# Fitting a minibinder to a YCII-related protein

A tryptophan sits on a loop beside a helix and several strands in the YCII-related domain-containing protein from the Terrabacteria group. That surface was the target for an 84-residue minibinder. All structures and binding changes described here were computed, not measured at the bench.

Target sequence, possibly one domain of the full protein: MKYVLLFVETEQFADDLEAMSQSERDRAYQRVGEWFATHGDKIRSHRKLQEPGTATTVRMEGGDPVVTDGPFVEGKEVVSGFAEIEVADLDEALRVAKDWPGCPVVEIRPVE

Starting binder: LPSEGPLTKDQAFKFLMKVFVLLENEKYDEGYQEVKDAAGSLTEENRKVFQKYFKGFLLVLDFYFGSNPKVQQAMKDMKEVVLN

The binder began with two helices at the interface. On helix 1, Phe13, Met17 and Phe20 lay along the target's helix between Asp26 and Glu34. On helix 3, Leu59, Val60, Asp62, Phe63 and Tyr64 reached from that same target helix to its His46–Lys48 strand and its loop tryptophan, Trp100. Each design was made from the running best, initially this binder, and compared with it.

## 1. F13L

F13L ranked better and became the running best. On helix 1, Phe13 had rested against the target's Gln30, Gly33 and Glu34, whereas the smaller leucine kept only Glu34. Binder Tyr53 gained contact with target Ala37, and binder Phe63 lost a backbone hydrogen bond to target His46. Less bulk here may have let the helices settle differently.

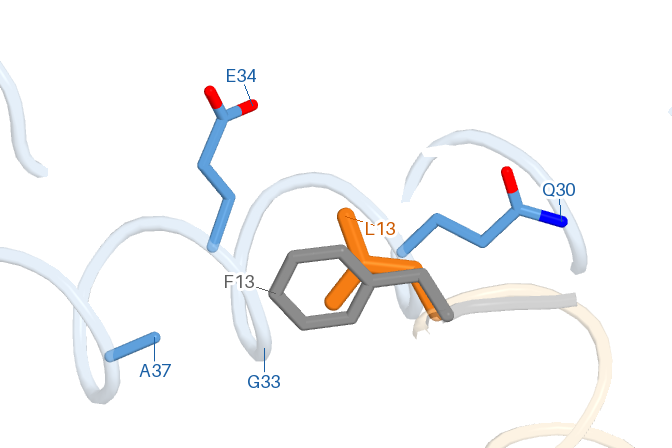
F13L beside target Gln30, Gly33, Glu34 and Ala37, with the old side chain in gray, the new one in orange and target residues in blue. Only one of the repeated predictions is pictured each time, with dashes for its possible hydrogen bonds; a bond that most other predictions lack is treated as absent in the text.

## 2. L59I+Y64W

The predicted effect of L59I+Y64W was strongly negative. On helix 3, Leu59 had contacted target Phe36, Gly40 and His46, with a backbone hydrogen bond to the histidine, while Tyr64 leaned on target Lys48. The variant could not be placed reliably. Isoleucine's branching near the backbone or tryptophan's bulk could have spoiled the fit.

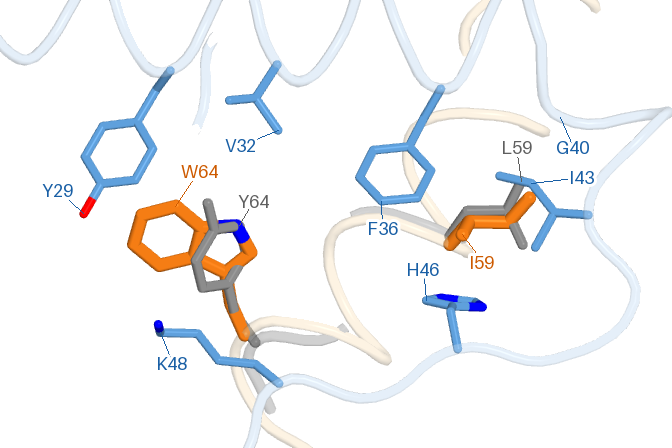
L59I+Y64W laid onto the earlier design's pose, near target Tyr29, Phe36, His46 and Lys48.

## 3. F63E

F63E ranked far worse. Phe63 on helix 3 had occupied a pocket formed by the target's Phe7, Phe36, His46, Arg47, Lys48 and Trp100, and its backbone had hydrogen-bonded to that of Lys48. With glutamate, no dependable binding arrangement emerged. Despite the basic residues nearby, a charge probably suited this aromatic lining poorly.

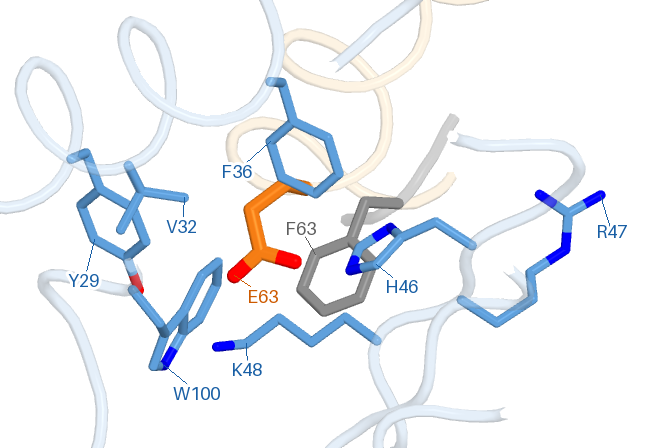
F63E among target Phe36, His46, Arg47, Lys48 and Trp100.

## 4. Y53V

With Y53V, the design ranked worse. Tyr53 had reached from helix 3 to target Ala37, but the short valine made no lasting contact. Binder Lys9 also lost its packing and salt bridge with target Glu34, and binder Asp10 came close to that like charge. New contacts from binder Glu24 to target Tyr29 and binder Tyr64 to target Val32 apparently did not compensate.

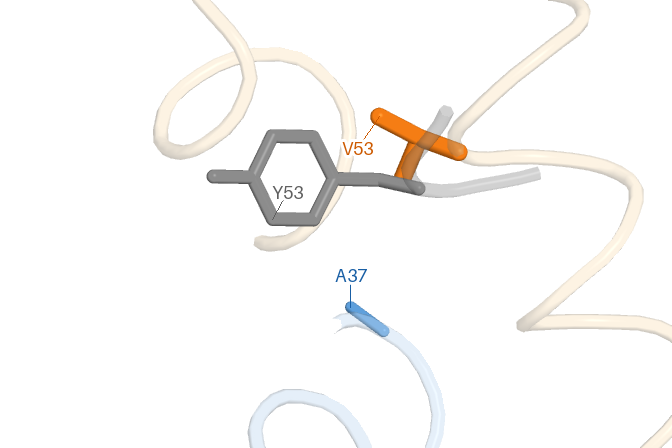
Y53V next to target Ala37.

## 5. F63T

F63T had a large negative predicted effect. Phenylalanine had spanned the target pocket around Phe7, Phe36 and Trp100, and with threonine the binder's placement became uncertain. A small polar side chain would likely leave much of that space empty, suggesting that charge was not the only hazard here.

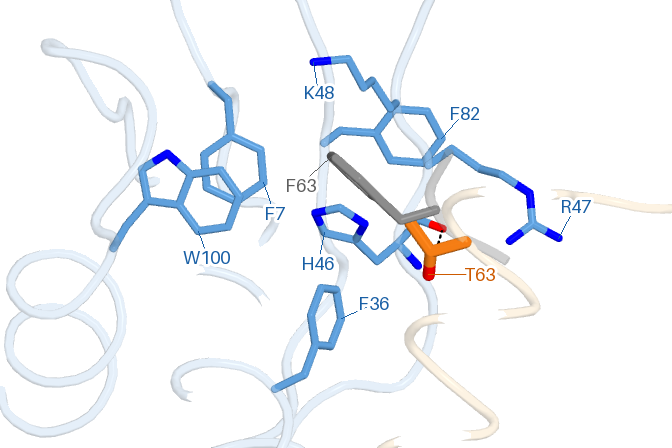
F63T with target Phe7, Phe36, Phe82 and Trp100.

## 6. V60Y

The V60Y design ranked far worse. Val60 on helix 3 had nestled against target Val32 and Phe36. Tyrosine kept both, added target Gly33 and hydrogen-bonded to the backbone of target Tyr29, while binder Tyr64 lost target Lys48. A rigid ring may have fitted awkwardly against the target helix even as it added contacts.

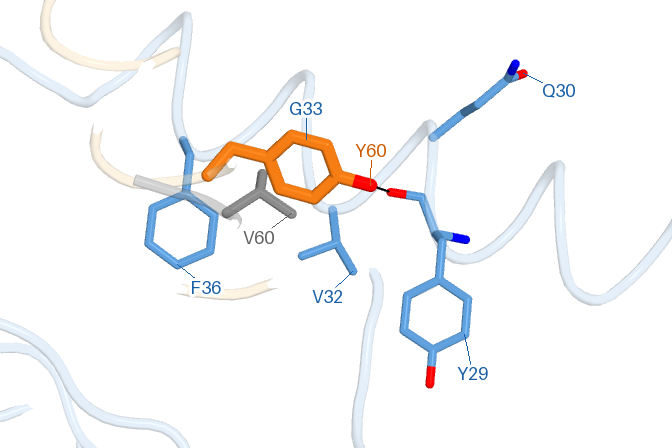
V60Y alongside target Tyr29, Val32, Gly33 and Phe36.

## 7. F63H

For F63H, the predicted effect was strongly negative. Phenylalanine's seat among target Phe7, Phe36 and Trp100 gave way to a complex too uncertain to interpret. Histidine is aromatic, but it is smaller and more polar, so the pocket seemed to need a broad hydrophobic face as well as a ring.

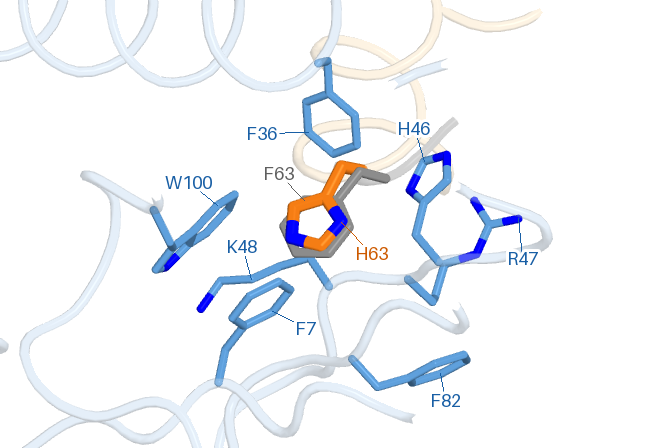
F63H surrounded by target Phe7, Phe36, His46 and Trp100.

## 8. K52A

K52A ranked far worse. Lys52 on helix 3 had only grazed target Ala37, and alanine made no consistent contact. The neighboring binder residue, Tyr53, also lost its hold on Ala37. These small changes did not explain so large a drop.

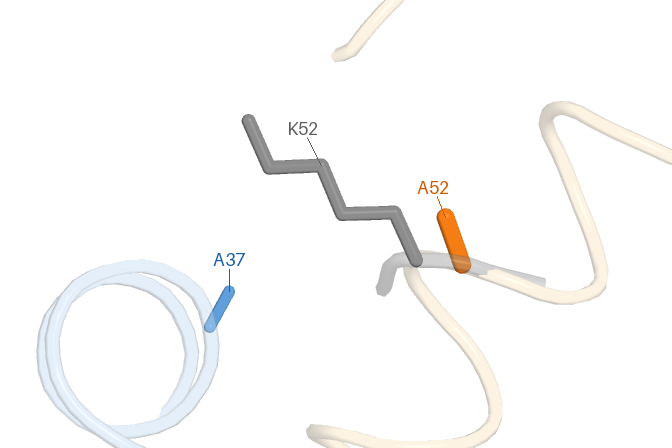
K52A near target Ala37.

## 9. F20E+Y64F

Together, F20E+Y64F ranked far worse. Phe20 on helix 1 had met target Tyr29, and Tyr64 on helix 3 had met target Lys48, but the variant found no convincing position. Trading an aromatic contact for a charge was the more drastic change chemically, though the loss of the tyrosine hydroxyl could also have mattered.

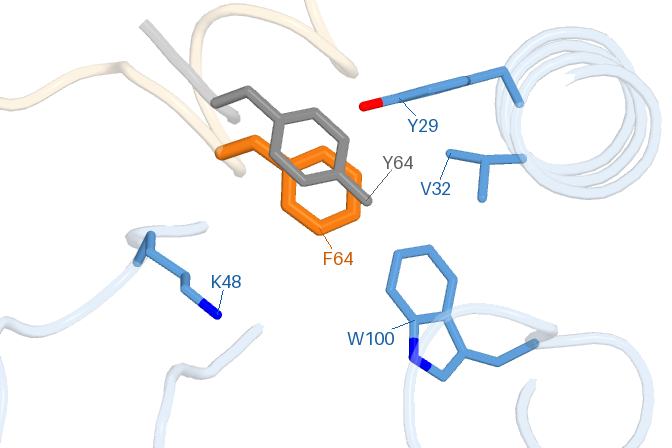
Y64F with target Tyr29, Val32, Lys48 and Trp100.

## 10. G56V+F63E

G56V+F63E produced a large negative predicted effect. Gly56 on helix 3 had skimmed target Phe36 and Ala37, while binder Phe63 filled the aromatic pocket. The new contacts could not be assigned reliably. Because F63E alone had already fared this badly, the pair revealed little about valine at binder position 56.

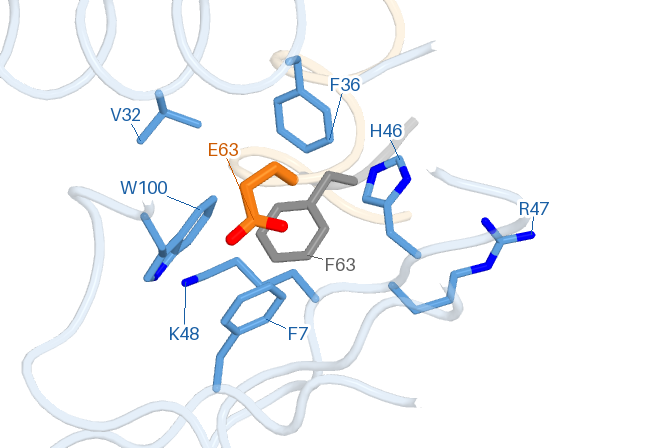
F63E beside target Phe7, Val32, Phe36 and Trp100.

## 11. L59Y

L59Y ranked far worse. Leucine had fitted between the target's helix, at Phe36 and Gly40, and its strand, at His46. The tyrosine variant had no well-defined placement, perhaps because a long, stiff ring could not fit the same gap.

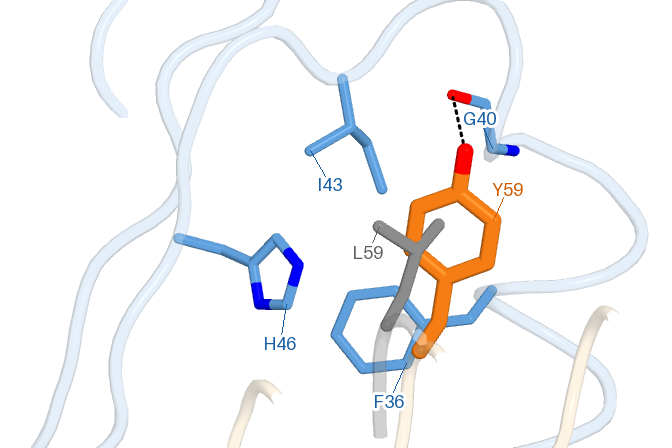
L59Y among target Phe36, Gly40, Ile43 and His46.

## 12. K14V

The predicted effect of K14V was negative. Both lysine and valine at this helix 1 position merely brushed target Gln30, so the contacts offered no explanation. Valine's weaker preference for helices may have contributed.

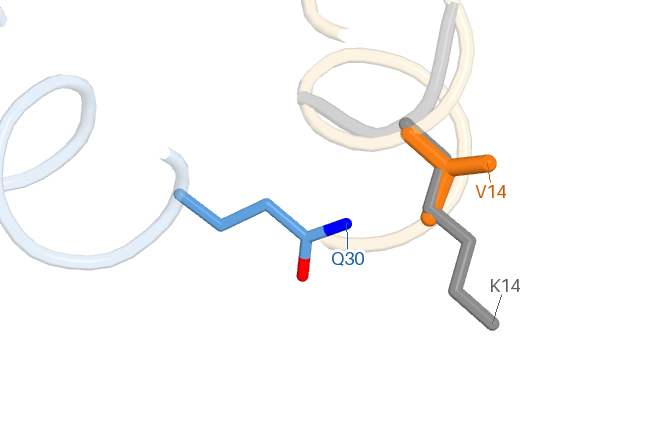
K14V next to target Gln30.

## 13. V60W

V60W ranked worse. Tryptophan kept valine's contact with target Phe36 but traded Val32 for Tyr29 and Gly33. Binder Leu59 gained target Ile43, yet binder Lys9 parted from target Glu34, and binder Phe63 lost its backbone hydrogen bond to target Lys48. The ring appeared to fit at the expense of other parts of the interface. Since it cost less than the smaller tyrosine, size alone was an unlikely explanation.

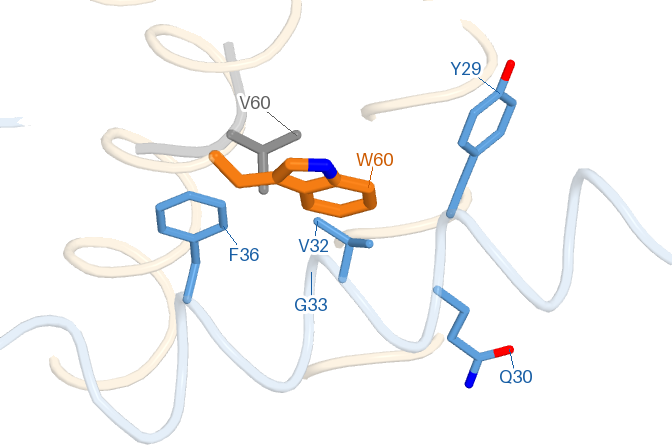
V60W alongside target Tyr29, Val32, Gly33 and Phe36.

## 14. K9P+F63I

With K9P+F63I, the binder ranked far worse. Lys9 on helix 1 had formed a salt bridge with target Glu34, and binder Phe63 had filled the pocket, but the variant's orientation was unresolved. Proline removes the charge and can disturb a helix, while isoleucine lacks a flat aromatic face. Either could have been responsible.

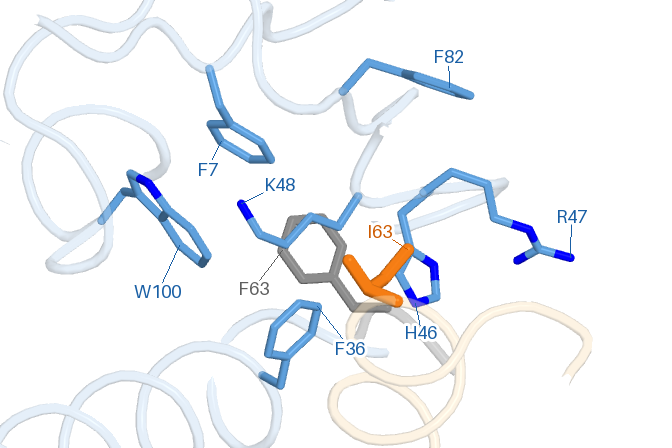
F63I, with the variant laid onto the earlier design's pose, among target Phe7, Phe36, His46 and Trp100.

## 15. F63W

F63W left the ranking about the same and was not kept. Tryptophan retained phenylalanine's packing partners and also reached target Gly81. Meanwhile, binder Lys9 lost its salt bridge to target Glu34, and binder Asp62 lost contact with target His46. The pocket evidently had room for a larger ring, with gains and losses perhaps cancelling.

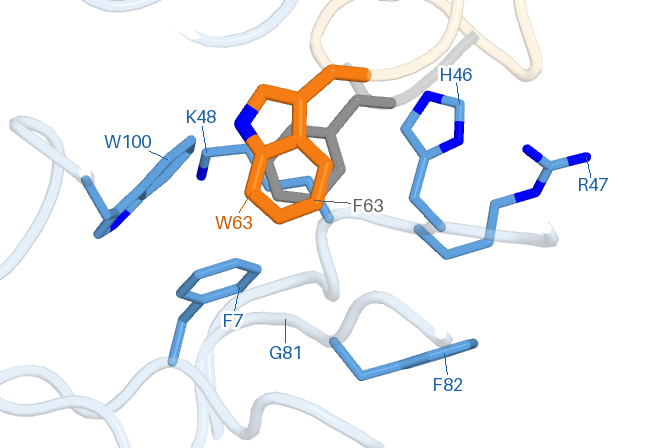
F63W with target Phe7, His46, Gly81 and Trp100.

## 16. V60M

V60M ranked far better and joined F13L in the running best. Methionine preserved valine's contacts with target Val32 and Phe36 and extended to Tyr29. Binder Glu24 gained a hydrogen bond to that tyrosine and binder Tyr64 met target Val32, although binder Leu59 lost its packing against target His46. A flexible, unbranched chain probably followed the helix surface in a way that neither ring could.

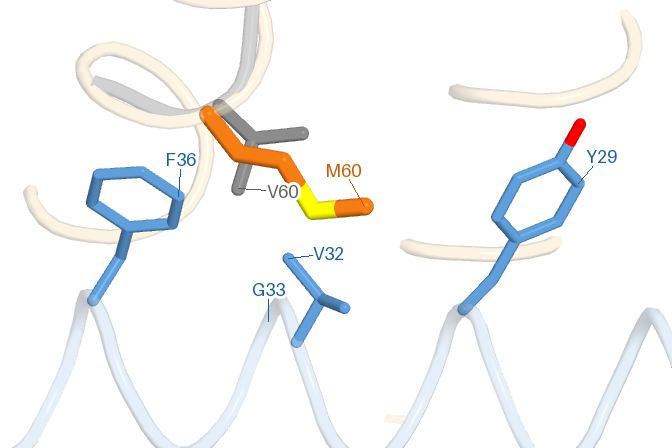
V60M beside target Tyr29, Val32, Gly33 and Phe36.

## 17. K9I+E24P

K9I+E24P had a negative predicted effect. On helix 1, Ile9 made only glancing contact with target Glu34, where lysine had formed a salt bridge. Pro24 gave up glutamate's hydrogen bond and packing with target Tyr29, which binder Tyr64 now touched. Either lost polar interaction, or strain from proline, could have caused the decline.

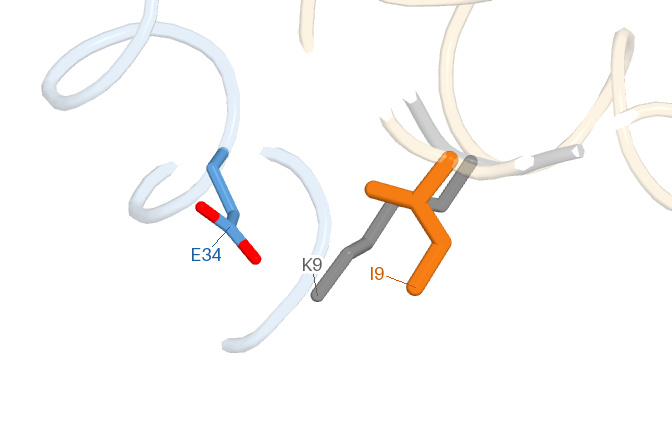
K9I near target Glu34.

## 18. M17T+F63W

M17T+F63W ranked better, and both mutations entered the running best. On helix 1, Met17 had covered target Tyr29, Gln30 and Gly33, whereas threonine touched Asp26. Binder Trp63 again extended the pocket contacts to target Gly81. Binder Asp10 gained a hydrogen bond to target Gln30, and binder Leu59 and Tyr64 picked up target His46 and Tyr29, respectively, while binder Asp62 lost His46.

F63W alone had been neutral, which hinted at a role for the smaller threonine. That comparison preceded V60M, however, so neither mutation could take sole credit.

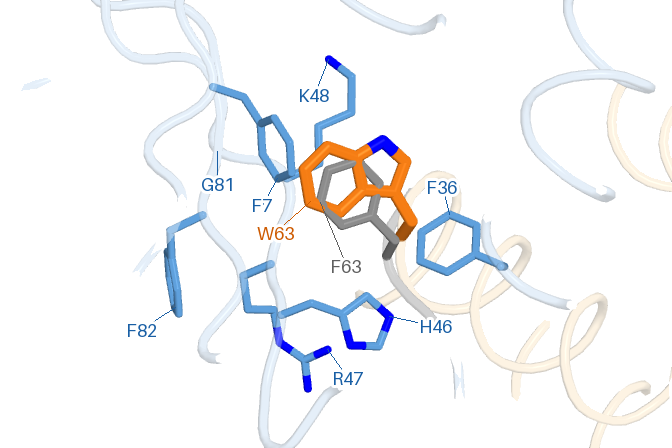
F63W among target Phe7, Phe36, Gly81 and Phe82.

## 19. W63Y

The predicted effect of W63Y was roughly neutral, so the running best kept tryptophan. Tyrosine touched the same target residues, including Gly81 and Trp100. Binder Val21 gained target Tyr29 as binder Tyr64 lost it, and binder Asp62 regained target His46. The pocket seemed to accept either large aromatic side chain.

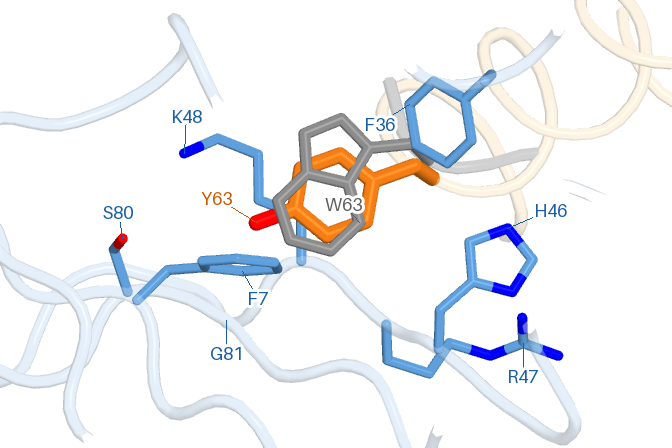
W63Y with target Phe7, Phe36, His46, Ser80 and Gly81.

## The overall best design

Design 18, carrying F13L+M17T+V60M+F63W, was the overall best. It ranked far better than the starting binder, and its interface was predicted with confidence.

Final sequence: LPSEGPLTKDQALKFLTKVFVLLENEKYDEGYQEVKDAAGSLTEENRKVFQKYFKGFLLMLDWYFGSNPKVQQAMKDMKEVVLN

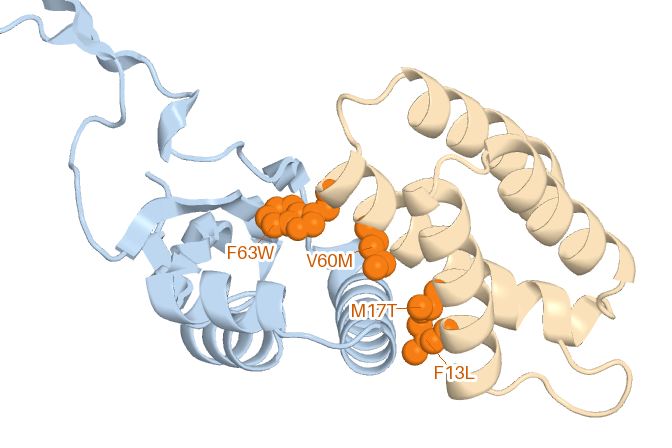
The whole final complex, with the target in pale blue, the binder in pale orange and the side chains that differ from the start as orange spheres.

## What this target wants from a binder

The predictions favored an interface anchored by binder helix 3. Position 63 needed a large aromatic side chain for the target pocket around Phe7, Phe36 and Trp100, with phenylalanine, tryptophan and tyrosine all serving. Position 60 did best with flexible methionine against target Tyr29, Val32 and Phe36. Binder Leu59, Tyr53 and Lys52 were worth keeping, the last despite its faint contact.

On helix 1, the predictions preferred leucine to phenylalanine at position 13, and favored Thr17 in combination with Trp63. The best design also kept binder Lys9 paired with target Glu34, and binder Phe20, Glu24 and Tyr64 around target Tyr29, although none of these was mutated alone.

The binder changes to avoid, as modelled, were small polar or charged residues and histidine at 63, rigid rings at 60, tyrosine at 59, alanine at 52, and valine at 14 or 53.